The target is a nuclear transport factor 2 family protein from Bacteroidota.

Target sequence: MRNLILFICGFFGMLATQAQSQPTEQAIMEPVVRLFTGMNKGDSAMVHSAFANEITMATVTRDKAGNVVVRRENSLAGFLKAIATPRPEPLSEPIWNTKIEVDGNFAQVWTDYAFYVGKKFSHCGVDAFQLVNTGSGWKIIHLADTRRTTDCNVPTSVSDQFK

Starting nanobody, numbered sequentially rather than by an antibody scheme: EVQLVESGGGVVQPGGSLRLSCAASGFTISRYAMYWYRQAAGIERELIASITTSGSTDYVDSVKGRFTISRDNSENTMYLQMNSLRAEDTGLYYCAALQTRLSGGVILPGKLYWGQGTLVTVSS

Predicted complex (target, then binder):
Amino acid sequence: MRNLILFICGFFGMLATQAQSQPTEQAIMEPVVRLFTGMNKGDSAMVHSAFANEITMATVTRDKAGNVVVRRENSLAGFLKAIATPRPEPLSEPIWNTKIEVDGNFAQVWTDYAFYVGKKFSHCGVDAFQLVNTGSGWKIIHLADTRRTTDCNVPTSVSDQFK
Amino acid sequence: EVQLVESGGGVVQPGGSLRLSCAASGFTISRYAMYWYRQAAGIERELIASITTSGSTDYVDSVKGRFTISRDNSENTMYLQMNSLRAEDTGLYYCAALQTRLSGGVILPGKLYWGQGTLVTVSS
Repeated sequence: MRNLILFICGFFGMLATQAQSQPTEQAIMEPVVRLFTGMNKGDSAMVHSAFANEITMATVTRDKAGNVVVRRENSLAGFLKAIATPRPEPLSEPIWNTKIEVDGNFAQVWTDYAFYVGKKFSHCGVDAFQLVNTGSGWKIIHLADTRRTTDCNVPTSVSDQFK
Repeated sequence: EVQLVESGGGVVQPGGSLRLSCAASGFTISRYAMYWYRQAAGIERELIASITTSGSTDYVDSVKGRFTISRDNSENTMYLQMNSLRAEDTGLYYCAALQTRLSGGVILPGKLYWGQGTLVTVSS
């Protein structure tokens, strides 16, 4: 009798671990959302404001032969120019399965993403962010991504937005 | 529905000051990142200042040291204090609020809510 009740109470305790995002996690995600919103709107100043003054970026892909290719950048200039270039259709980068790790003024964000041009699926992968908290709030110091067109597992709640 | 209303625009001489207000209704600004944009004639609207939910601020170089963004969550109002105004500061000033679009653990690109704009004219 008592052992069965204790088991049920323990089980409820474990199921109750899911929580709303904490104020710190919300603050860390603000520059990430700002980046994707600026990309969607073609607002390069908004995109720039999500980043620290000095940054690095990396993109990890495969070439036609299947070799791993790493492209590195240490400037936003090319990215900001691409965002500022007028387009007939908006760019959208929904994310899911977002994981956040925090140590004081440093954070990492690891998340699945899909990339759409207008309603058209382009590619998917992982975005990996490193952020620091300064007097100007949380800022991105490093952004790495992977890119692929298969094994995306895009949630239906995402793909339905782009039908 | 969500509404943002700017006020405090007007005519001022170079070197003068103005304080803009952005009053929000239909939501509480405490949970939103807030922005000031400006639009000069013949130019696309540009972001000039931002303030996070935690109160951290950032500015484009052309306004740093002259403009101050602030928020008063108890009045549900954002402000822009503009000092040392220059002719090139002339334009329509818009406030904006960023709404994060969440759906079952999915984060979509956010939506910007806009005010109607308030005109600032800096002329000698």

All structures and binding changes here are computed predictions, not laboratory measurements.

## Variant 1

What happens when Leu112, in the nanobody's CDR3, changes to Phe?

Result: Predicted affinity is much lower, so the starting design remains the current lead. Phe keeps leucine's contacts with target Thr37 and Met46 and adds Lys41, but the nanobody shifts and its Pro109 loses target Asn40. The ring may be too bulky for this helical surface.

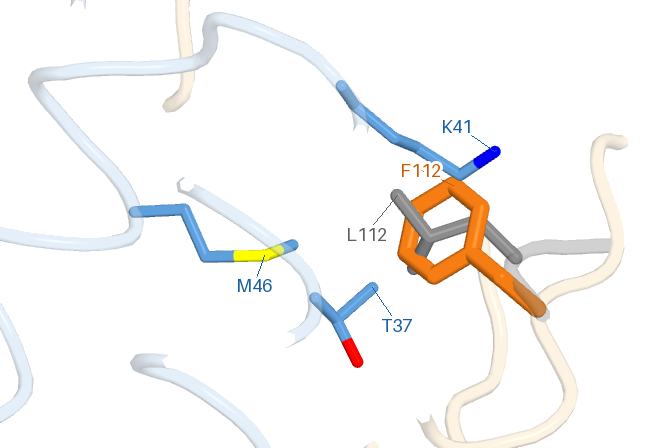
Leu112 to Phe, with the old side chain gray, the new one orange, and target Thr37, Lys41 and Met46 blue. Here and below, any dashes link polar atoms that lie close in one sampled model; the description keeps to bonds found in a majority of the models.

## Variant 2

How does the nanobody fare with Pro109 to Ser in CDR3?

Result: It ranks worse. Proline rests against target Asn40, Ser92 and Glu93, whereas serine keeps only Asn40. A new contact between binder Thr100 and target Val33 apparently cannot make up for the lost packing or loop rigidity.

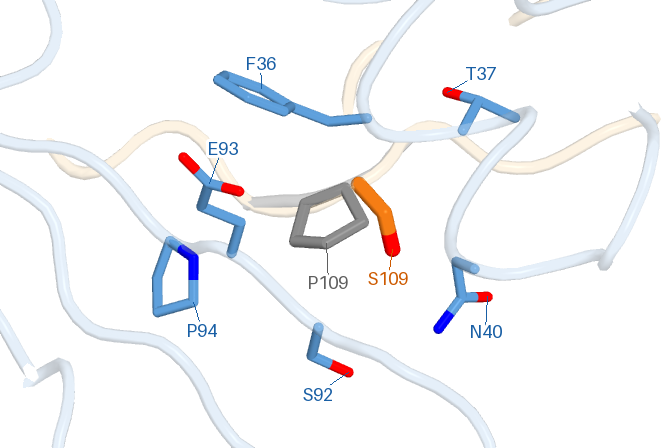
Pro109 to Ser, near target Asn40, Ser92 and Glu93.

## Variant 3

What follows from pairing Ser56 to Gly in CDR2 with Ser103 to Lys in CDR3?

Result: Predicted affinity is higher, and both substitutions enter the current lead. Position 56 still only grazes target Ser136 and Gly137, now also Gly135, while position 103 trades a faint contact with target Ser157 for one with Gln161. These marginal contacts do not explain the gain, and neither substitution can be credited alone.

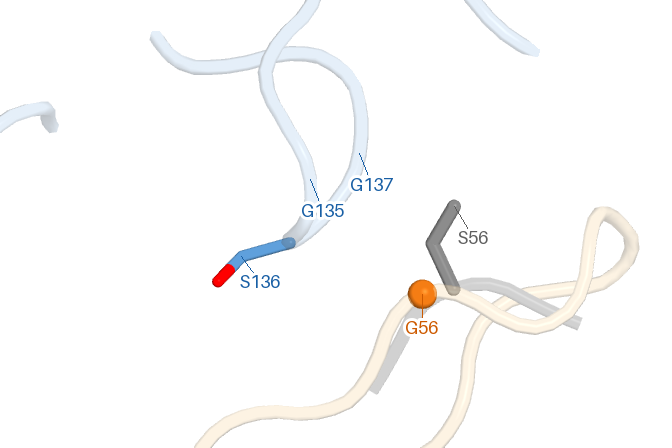
Ser56 to Gly, beside target Gly135, Ser136 and Gly137.

## Variant 4

Does Thr53 to Ala in CDR2 change the ranking?

Result: The variant ranks about the same, and Thr53 stays. Alanine gives up threonine's side-chain hydrogen bond and packing with target Glu30 but retains the backbone hydrogen bond, suggesting that the side chain adds little.

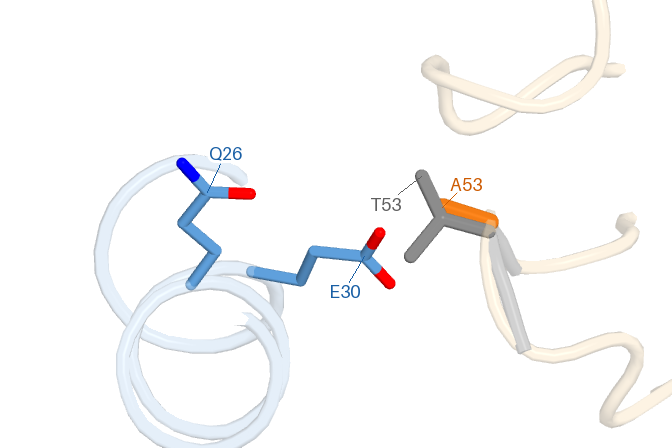
Thr53 to Ala, with target Gln26 and Glu30.

## Variant 5

What is the effect of Leu108 to Tyr in CDR3?

Result: This variant ranks better and becomes the current lead. Leucine lies against target Gln161, and tyrosine reaches Pro94 as well. Aromatic rings often stack favorably on proline, a plausible source of the gain.

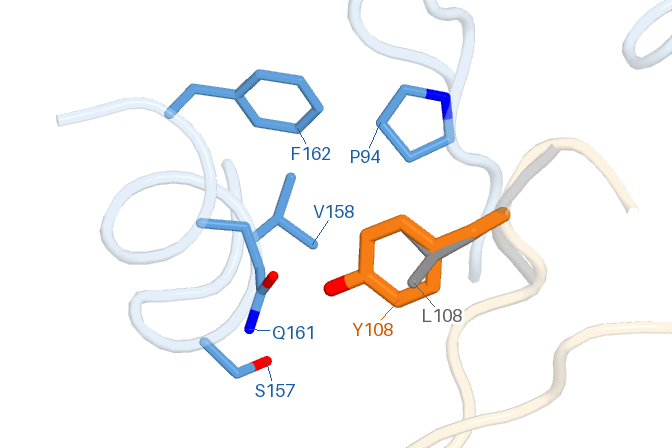
Leu108 to Tyr, near target Pro94, Val158 and Gln161.

## Variant 6

How does Gly110 to Leu in CDR3 compare with the current lead?

Result: It ranks far worse. Leucine contacts target Phe36 and Thr37, but glycine's backbone hydrogen bond to Thr37 disappears. Binder Pro109 also loses target Asn40 and Ser92, and binder Tyr35 loses its hydrogen bond to target Arg34. Making room for the side chain probably displaces the loop.

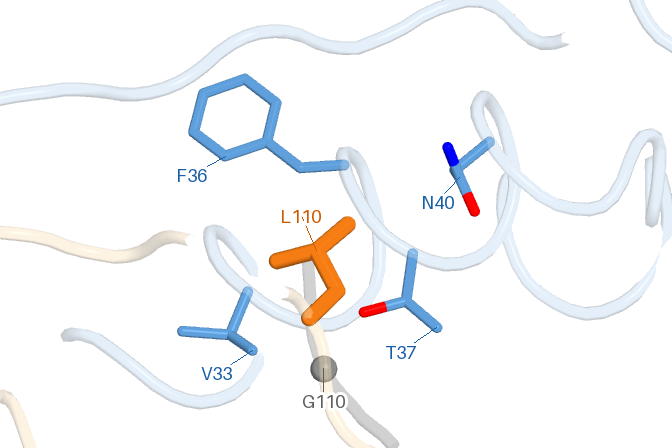
Gly110 to Leu, with target Phe36, Thr37 and Asn40.

## Variant 7

What happens when CDR3 takes both Ile107 to Leu and Tyr108 to Ile?

Result: Predicted affinity is much lower. Leu107 preserves the backbone hydrogen bond and packing with target Ile95 and adds Val33. Ile108 keeps target Gln161 but loses Pro94, and binder Leu98 loses target Arg34. Removing the aromatic ring is a plausible cause, though the two substitutions cannot be separated.

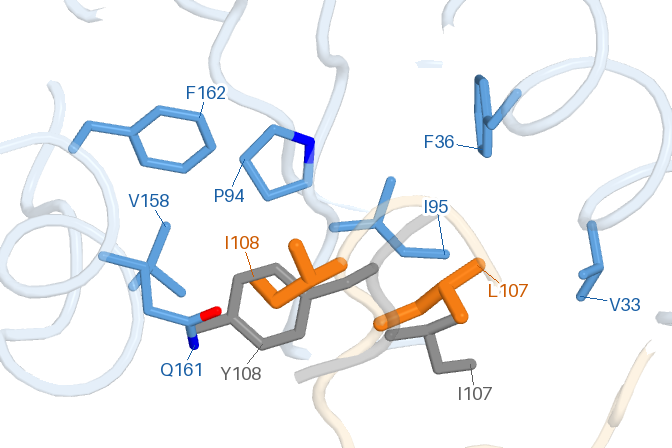
Ile107 to Leu and Tyr108 to Ile, near target Val33, Pro94, Ile95 and Gln161.

## Variant 8

Where does Gly56 to Pro in CDR2 rank?

Result: It ranks better, and Pro56 joins the current lead. Glycine only brushes the target loop, whereas proline sits against its Ser136 and Gly137. Closer contact or a less flexible backbone may outweigh the contact lost between binder Leu98 and target Arg34.

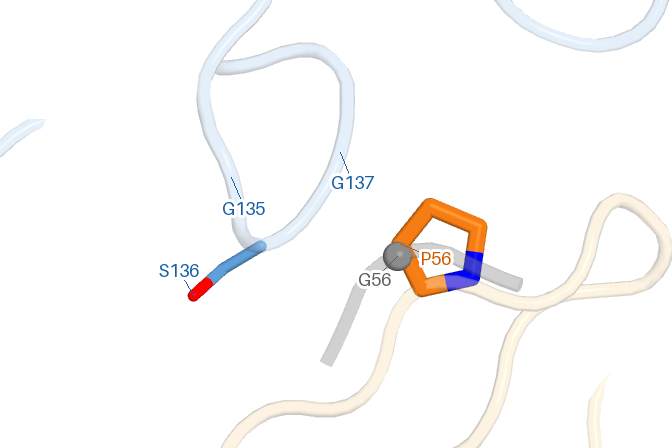
Gly56 to Pro, beside target Gly135, Ser136 and Gly137.

## Variant 9

What does Tyr108 to Phe in CDR3 do?

Result: Predicted affinity is essentially unchanged, so Tyr108 is retained. Phenylalanine keeps target Pro94 and Gln161 and adds Val158. The ring, rather than the hydroxyl, therefore seems to be what matters.

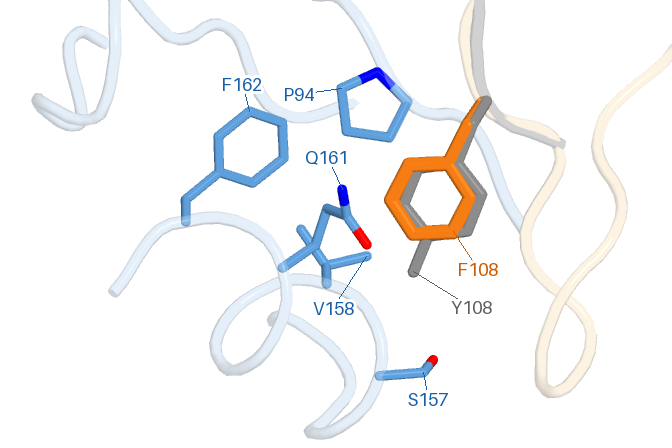
Tyr108 to Phe, with target Pro94, Val158 and Gln161.

## Variant 10

How does the nanobody respond to Tyr35 to Glu in CDR1?

Result: The variant ranks far worse. Glutamate forms a salt bridge with target Arg34 but gives up tyrosine's packing against Arg34 and Met46, and binder Tyr37 loses its packing with target Asp43. The charge pair apparently cannot replace a broad ring, perhaps because burying a charge is costly.

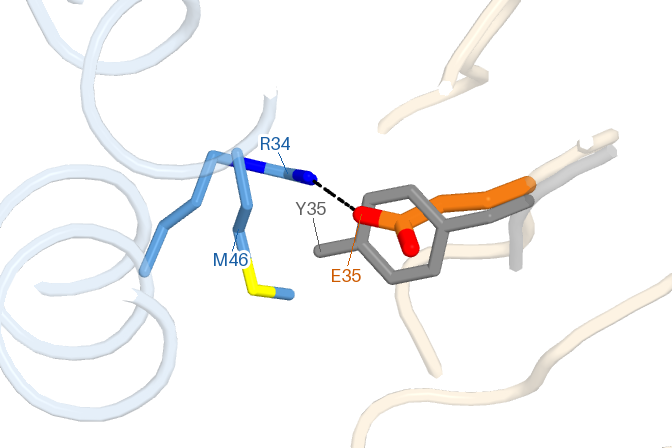
Tyr35 to Glu, beside target Arg34 and Met46.

## Variant 11

Does Ser50 to Ala in CDR2 make a difference?

Result: The ranking holds about level, and Ser50 stays. Either residue makes only glancing contact with target Arg34, so the hydroxyl probably contributes little.

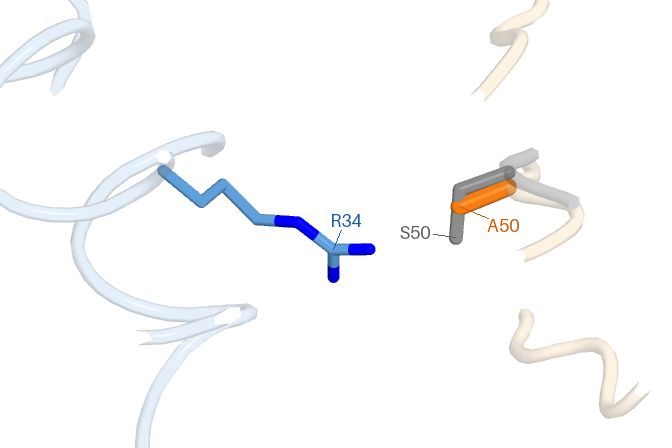
Ser50 to Ala, with target Arg34.

## Variant 12

What comes of combining Thr52 to Ile in CDR2 with Gly105 to Tyr in CDR3?

Result: Predicted affinity is lower, and neither is kept. Like threonine, Ile52 skims target Glu30 and Arg34, and it adds faint contacts with Ser136 and Gly137. Gly105 grazes target Ile95 and Trp96, while tyrosine lies against Trp96 and Pro155. The added contacts do not explain the decline, and either substitution could be responsible.

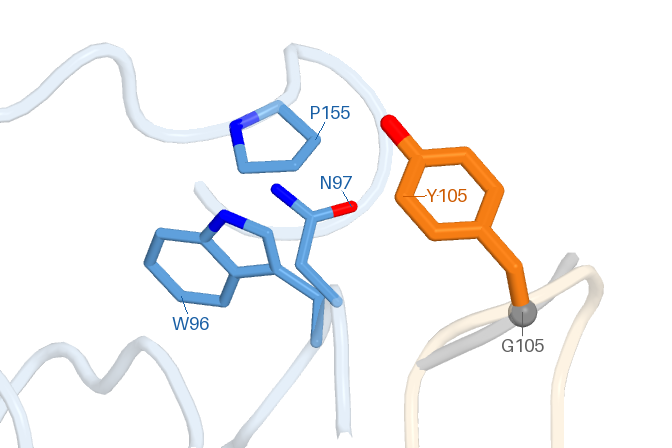
Gly105 to Tyr, near target Trp96, Asn97 and Pro155.

## Variant 13

How does Pro56 to Tyr in CDR2 fare?

Result: It ranks about even with the current lead, which keeps Pro56. Tyrosine covers target Ser136 and Gly137, as proline does, plus Gly135. Proline's particular backbone constraint thus seems unnecessary, and extra bulk brings no evident benefit.

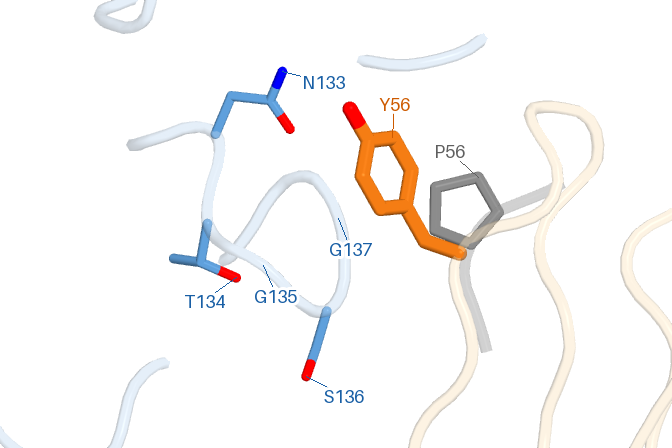
Pro56 to Tyr, beside target Gly135, Ser136 and Gly137.

## Variant 14

What if CDR2 carries Ser54 to Asp together with Pro56 to Ala?

Result: Predicted affinity stays about the same, and the pair is not adopted. Asp54, like serine, scarcely reaches target Ala27 and Glu30. Ala56 keeps packing with target Ser136 but not Gly137, and binder Thr57 loses its backbone hydrogen bond to Ser136. A small side chain at 56 may suffice, unless the two substitutions offset each other.

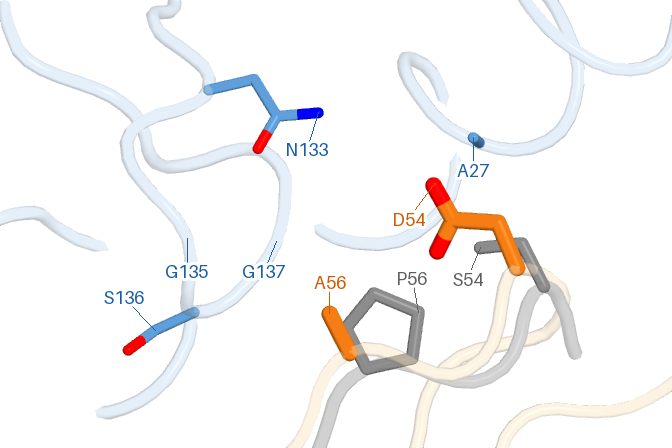
Ser54 to Asp and Pro56 to Ala, with target Ala27, Ser136 and Gly137.

## Variant 15

What is the outcome of Thr52 to Phe in CDR2?

Result: The variant ranks much the same, so Thr52 remains. Phenylalanine turns a faint contact with target Arg34 into closer packing, while binder Thr57 loses its backbone hydrogen bond to target Ser136. The two effects may cancel, or both may be minor.

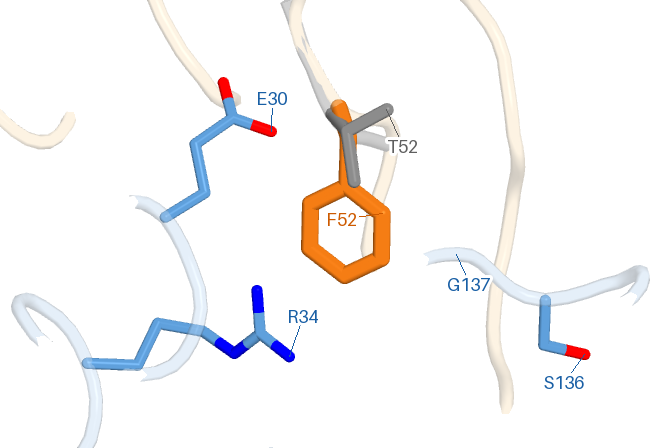
Thr52 to Phe, near target Glu30, Arg34 and Ser136.

## What the predictions favor

The best design carries Ser56 to Pro, Ser103 to Lys and Leu108 to Tyr. It ranks far better than the starting nanobody, and its interface is predicted with confidence.

Final sequence: EVQLVESGGGVVQPGGSLRLSCAASGFTISRYAMYWYRQAAGIERELIASITTSGPTDYVDSVKGRFTISRDNSENTMYLQMNSLRAEDTGLYYCAALQTRLKGGVIYPGKLYWGQGTLVTVSS

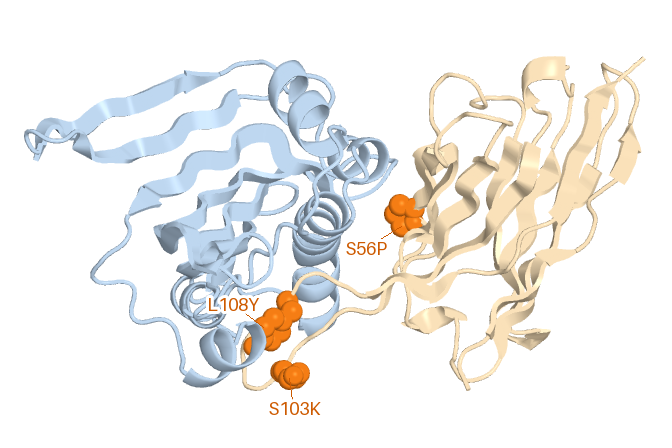
The final complex, with the target pale blue, the binder pale orange and side chains that differ from the start as orange spheres.

CDR3 carries much of the modelled interface. The predictions favor an aromatic ring, Tyr or Phe, at binder position 108 against target Pro94 and Gln161. They also favor keeping binder Pro109 against target Asn40 and Ser92, binder Gly110 with its backbone bonded to target Thr37, and binder Leu112 against target Thr37 and Met46. Binder Ile107 pairs backbone to backbone with target Ile95.

Outside CDR3, the predictions favor binder Tyr35 over target Arg34 and Met46, and a side chain at binder position 56 that reaches target Ser136, with Pro and Tyr serving about equally. Binder Tyr37 hydrogen bonds to target Asp43, and binder Asp58 forms a salt bridge with target Lys139, though no variant changes either. Binder positions 50, 52 and 53 tolerate the single substitutions tried.

On the binder, the predictions argue against added bulk at 110 or 112, serine in place of Pro109, and trading the Tyr35 ring for a negative charge. Each gains a contact but costs existing ones, and each lowers predicted affinity.